Nanobody mutants against a MazG-like protein

An arginine on a helix, set between another arginine and a tyrosine, marks the site considered here on a MazG-like nucleotide pyrophosphohydrolase family protein. The interfaces are computer-generated, and every effect on binding is predicted from them rather than measured. Numbering is sequential along each chain and follows no antibody scheme.

Target sequence: MSVRPPQFQDRHVSSGLNVLEYELMAERADALGRHGTKVEKALEQLRGRAEQGCSPAEREELLDLAADAVWAFFIQREICGLRDQRDIVRRYAIPKEVLARVGIVRRTGS

Starting nanobody, the first working design: EVQLVESGGRLVRTGGSLRLSCAASGLTFSSVRMSWFRQAPGKEREVVADIHSSGGYTWHADFVKGRFTISRDNAKNTVYLQMNSLKPEDTAVYYCARDLFGGPGVFTHWGQGTQVTVSS

In silico complex, binder last:
Amino acid sequence: MSVRPPQFQDRHVSSGLNVLEYELMAERADALGRHGTKVEKALEQLRGRAEQGCSPAEREELLDLAADAVWAFFIQREICGLRDQRDIVRRYAIPKEVLARVGIVRRTGS
Amino acid sequence: EVQLVESGGRLVRTGGSLRLSCAASGLTFSSVRMSWFRQAPGKEREVVADIHSSGGYTWHADFVKGRFTISRDNAKNTVYLQMNSLKPEDTAVYYCARDLFGGPGVFTHWGQGTQVTVSS
């Protein structure tokens, strides 16, 4: 009775649900999903602490943690051959202030 | 093995409301992003809404904003789509899907879908 979704390298990709995923190997899907989840959790912490009235210093730390998670996610996506980051930014609702921090090297004591 | 089973689709009148459910098994539900997408006859698939793994963040397509709300209950391994102010244009088969990374393209797992029909 179970219906298995197609796992396909199908050239008949409908609309904006599109062809990039046909290059994704199943084993890499789990790793990519874990990185995506880290982004989601970091963004949830940022929003949740803001609603609870976090300090400006705490907010800056949460922004940096989210930016680190997004950076790792973008690298993992590039390793998997996924190149269109604009859709992911939109659908993950990644804030501009997080994006502005992605890839910035942070001083630790200078 | 991942299984996603949609339910709750039926015929409703314009302006009516309906809640869709999607029961998930074979995955660690609390650690995956979920989406609803729909496809009407002769039309391309379109993503309707996304929800983060914890349920803390959602995204809704502009054509459903203010009318549809995605939610999830991780204790029940279930994702929902509350549909209000339904229009004939909302008539489609609705699918829930595991969204690994929200990028362009194909979801890796989705169900058989549930038919929603909105009459004038």

Does R98E, in CDR3, confer improved recognition of the target? No, predicted recognition is about the same. The replacement reverses a charge, but neither version can be placed reliably on the target, so there are no contacts to compare. R98 stays.

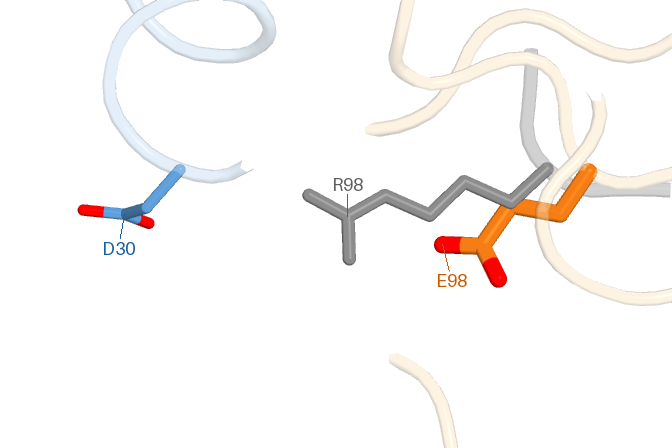
R98E is shown near target D30, with the old side chain gray, the new one orange and the target blue. Only one of the repeated predictions is pictured each time, with dashes for its possible hydrogen bonds; some don't hold up in repeat predictions, and the text doesn't count them.

Compared with the working design, does the mutant with R33S in CDR1 and H52L in CDR2 bind better? No, predicted binding declines. A positive charge goes and a polar ring becomes a hydrophobic branch, but without a dependable pose the cause is unclear. Neither replacement is kept.

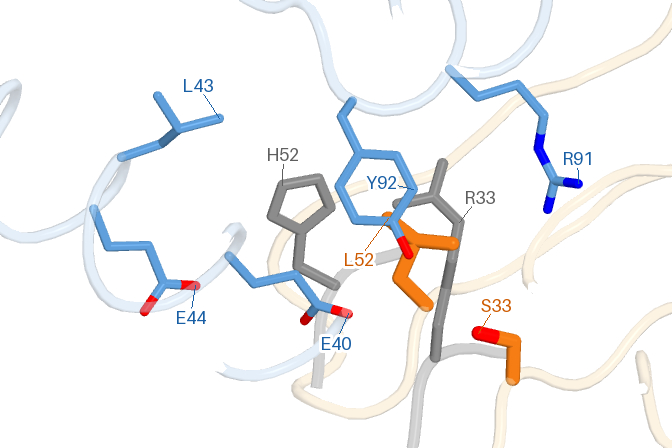
R33S and H52L appear with target E40, E44, R91 and Y92.

Does combining H52S in CDR2 with F101G in CDR3 damage binding? It doesn't; predicted binding improves. The nanobody now takes a definite position: S52 rests against target E40 and hydrogen-bonds to target E44, while the G101 backbone hydrogen-bonds to target R77. Smaller side chains may let the loops approach, though neither replacement can be credited alone. Both enter the working design.

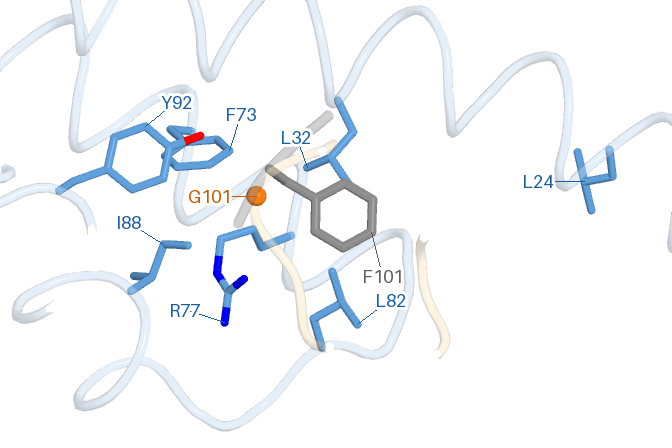
F101G is shown among target F73, R77, L82 and I88.

True or false: G101L would outperform the working design? False, the two are predicted to tie. Leucine keeps the hydrogen bond to target R77, which uses the binder's backbone and so need not depend on glycine. G101 stays.

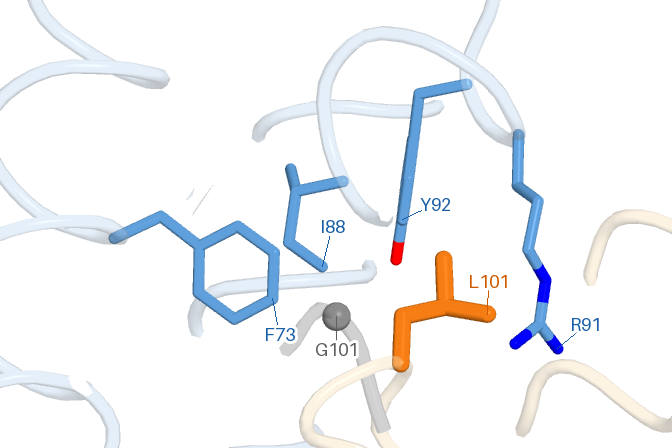
G101L appears beside target F73, I88, R91 and Y92.

Is binding enhanced by L100I, in CDR3? Yes, the prediction is enhanced binding. Leucine lies against target A29 and L32; isoleucine keeps both and also reaches target G33 as the pose shifts. Branching nearer the backbone may suit this helical surface, where alanine and glycine allow a close approach. I100 is carried forward.

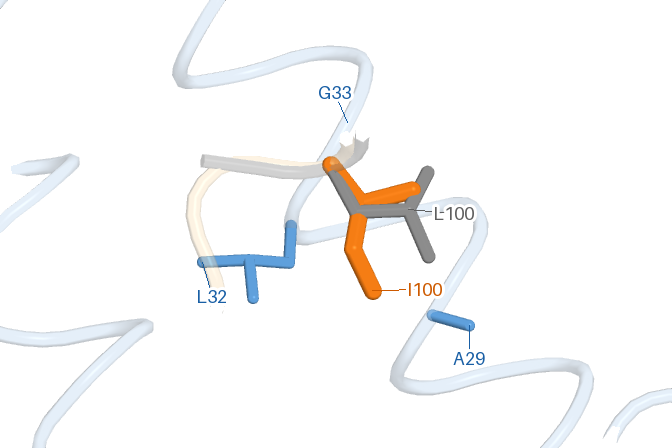
L100I is shown against target A29, L32 and G33.

Do S35T in CDR1 and G101Q together improve recognition? No, predicted recognition worsens greatly. Beforehand, S35 just grazes target R91 and the G101 backbone bonds to target R77; afterwards, no reliable pose remains. Both replacements add bulk, but their effects cannot be separated, and both are dropped.

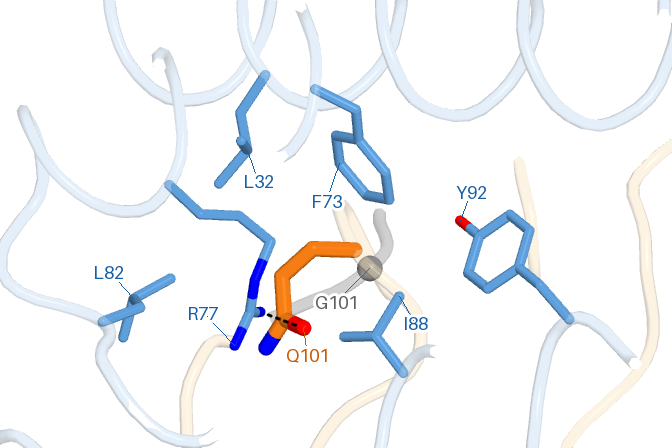
G101Q appears among target F73, R77, L82 and I88.

Set beside the working design, does the G101R version have improved binding? No, computed binding falls sharply. The pose moves, arginine lies against target L82, and the backbone hydrogen bond switches from target R77 to R91. A positive charge is plausibly unwelcome between these target arginines. G101 remains.

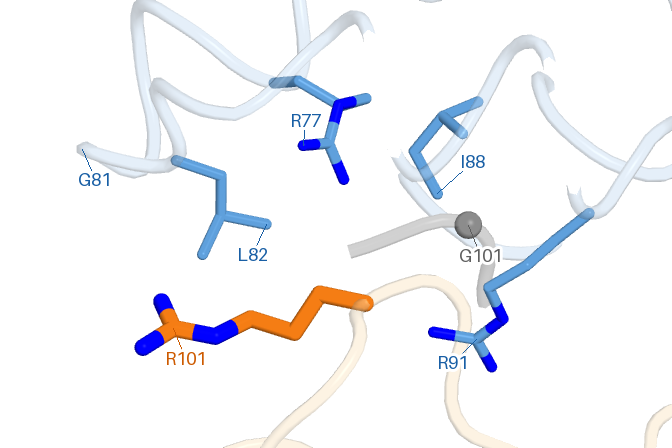
G101R is shown near target R77, L82 and R91, with the old binder laid onto the new pose.

Does pairing Y57W in CDR2 with G101Y harm binding? It does; predicted binding suffers. In a shifted pose, W57 still touches target R47 but lacks the hydrogen bond that tyrosine makes to it. Y101 keeps the backbone bond to target R77 and adds packing against target F73 and I88. The lost bond may matter, but either replacement could be responsible. Neither is retained.

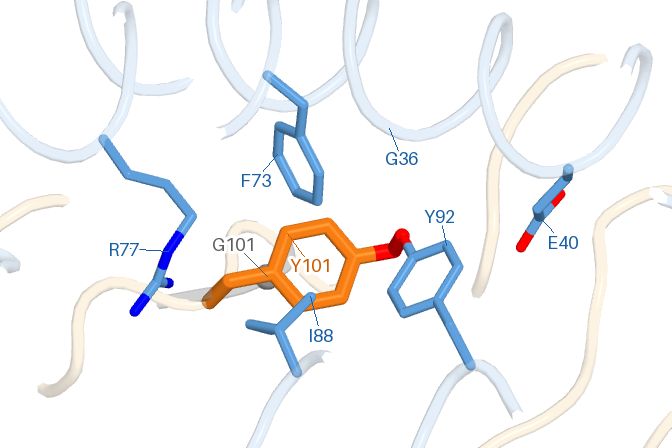
G101Y appears with target F73, R77, I88 and Y92.

True or false: the Y57Q mutant would outperform the working design? True, by a wide predicted margin. Tyrosine contacts target R47 and A93, whereas glutamine hydrogen-bonds to the backbone of target R91 and lies along Y92 and A93. Binder D50 also gains packing against target R91. A slender, flexible amide seems to seat CDR2 better where this helix ends. Q57 joins the working design.

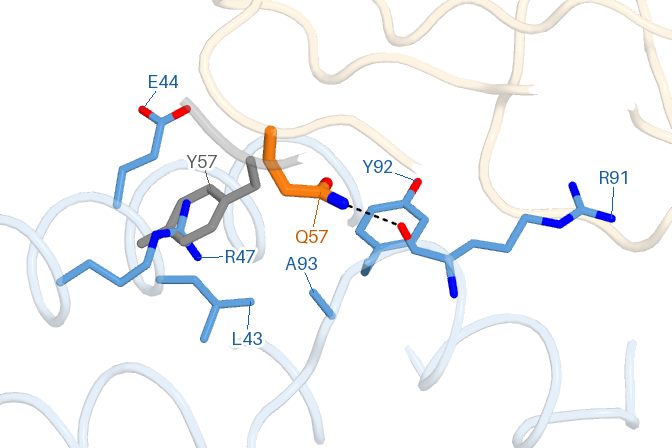
Y57Q is shown with target R47, R91, Y92 and A93.

Do D50L in CDR2 and T108V in CDR3 confer better recognition? No, modelled recognition is far poorer. In the working design, D50 forms a salt bridge with target R91 and T108 touches target A29; the mutant has no trustworthy placement. Leucine cannot form that bridge, a possible cause that this pair alone cannot establish. Both are set aside.

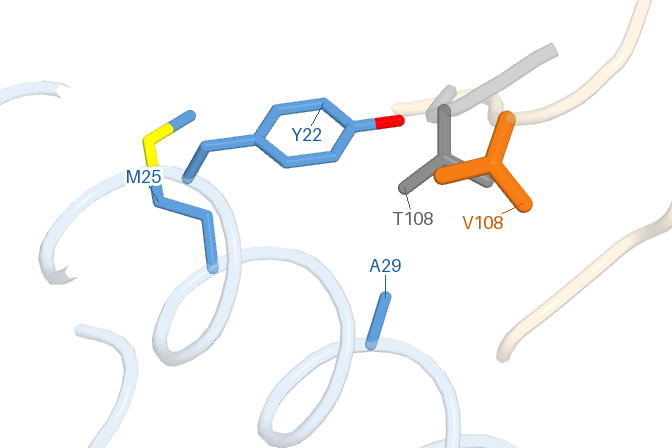
T108V appears near target Y22, M25 and A29.

Relative to the working design, is binding improved by Q57I with I100L? No, it is predicted to decline steeply. The pose changes, and I57 retains contact with target Y92 but cannot supply glutamine's hydrogen bond to the target R91 backbone. L100 loses touch with target G33. Each replacement removes a residue favored earlier, so both may contribute. Q57 and I100 stay.

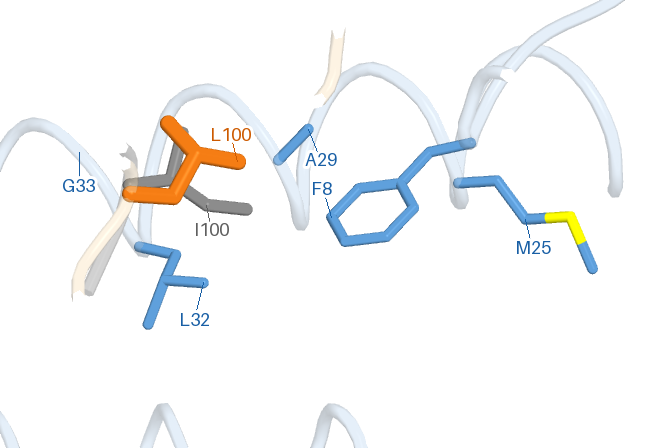
I100L is shown beside target A29, L32 and G33.

Does T108V on its own damage binding? It doesn't; predicted binding holds steady. Valine resembles threonine in shape and still meets target A29 despite a shift in pose, so the hydroxyl appears dispensable. This points to D50L as the main liability in the earlier pair. T108 is retained.

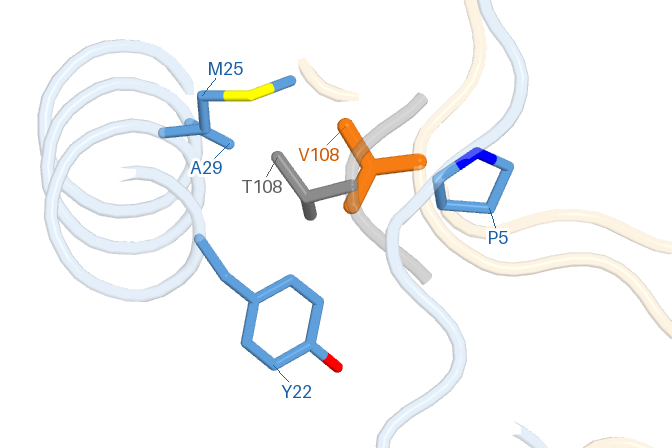
T108V appears with target P5, Y22, M25 and A29.

True or false: Q57K together with G102R in CDR3 would beat the working design? False, it is expected to fall far short. Q57 bonds to the target R91 backbone and G102 lightly brushes target R77 and L82, but the mutant cannot be positioned with confidence. Added positive charges may be repelled by this arginine-rich surface, though their shares are unknown. Neither is adopted.

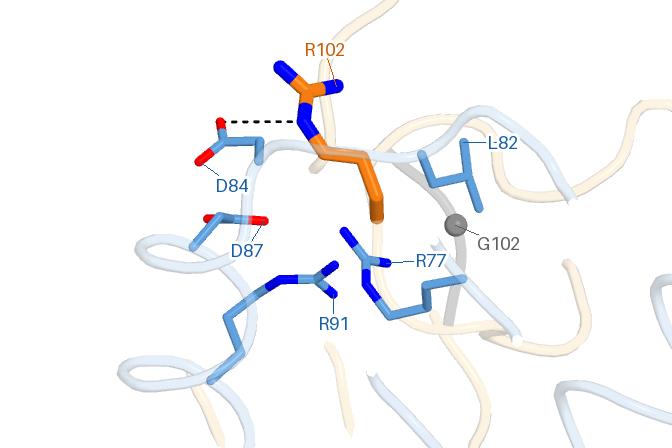
G102R is shown among target R77, L82, D87 and R91.

Is binding enhanced by F107L, in CDR3? No, it is essentially unaltered in the prediction. Phenylalanine makes no consistent target contact, and leucine only skims target H12 and Y22 in a shifted pose. The position seems peripheral, and F107 stays.

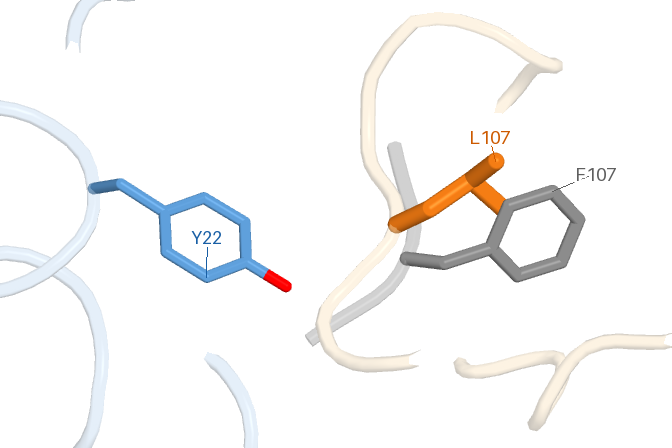
F107L appears near target Y22.

Does R33N, in CDR1, confer improved recognition? No, predicted recognition is much worse. R33 forms a salt bridge with target E40, hydrogen-bonds to the target R91 backbone and leans on target Y92. With asparagine, no convincing pose emerges; a short, neutral side chain probably cannot link these parts of the site. R33 is kept.

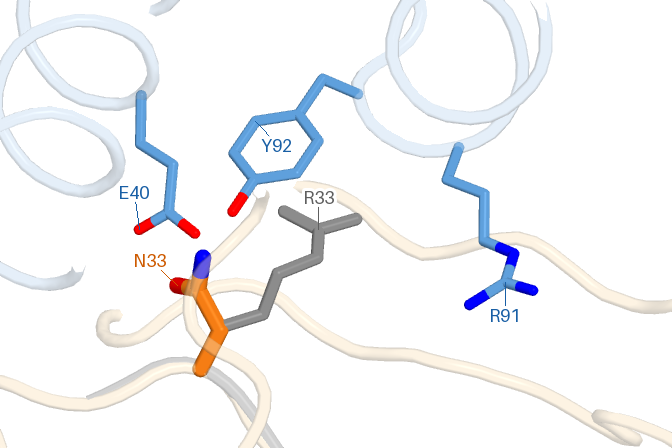
R33N is shown with target E40, R91 and Y92, the mutant laid onto the earlier design's pose.

Against the working design, does the Q57N version bind better? No, computed binding declines. Asparagine offers the same amide on a chain one carbon shorter. The bond to the target backbone disappears, contact with target R91, Y92 and A93 becomes faint, and binder D50 loses its packing against target R91 as the pose moves. Reach therefore seems to matter as well as chemistry, and Q57 stays.

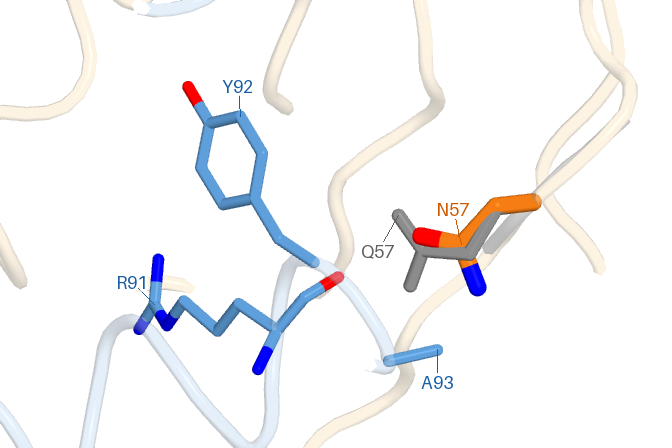
Q57N appears with target R91, Y92 and A93, the old binder laid onto the new pose.

The best design of the series carries H52S, Y57Q, L100I and F101G. Its interface is modelled with confidence, and its predicted binding is far better than that of the starting nanobody.

Final sequence: EVQLVESGGRLVRTGGSLRLSCAASGLTFSSVRMSWFRQAPGKEREVVADISSSGGQTWHADFVKGRFTISRDNAKNTVYLQMNSLKPEDTAVYYCARDIGGGPGVFTHWGQGTQVTVSS

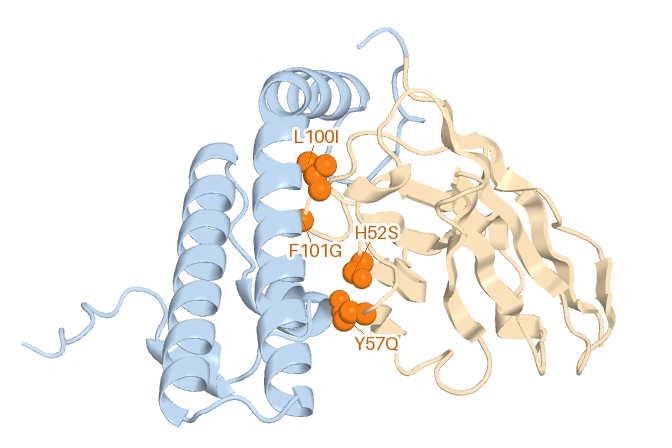
The whole final complex shows the target in pale blue and the binder in pale orange, with side chains that differ from the start as orange spheres.

The predictions favor a binder that surrounds target R91 and its neighbors. That means an acidic D50 to pair with the arginine, a Q57 long enough to reach its backbone, and an R33 linking that backbone to target E40. Binder V47 and W59 add packing here, although neither is varied. Small polar side chains at binder positions 52 to 54 meet target E40 and E44.

In CDR3, the predictions favor isoleucine over leucine at 100, against target A29, L32 and G33, and a residue at 101 that preserves the backbone bond to target R77, with glycine and leucine about equal. Binder R98 pairs with target D30, though its value in this pose is untested, and positions 107 and 108 tolerate the modest replacements tried. The changes to avoid are added positive charge facing the target's arginines, a shortened amide at 57, and loss of the charged side chain at 33 or, probably, 50.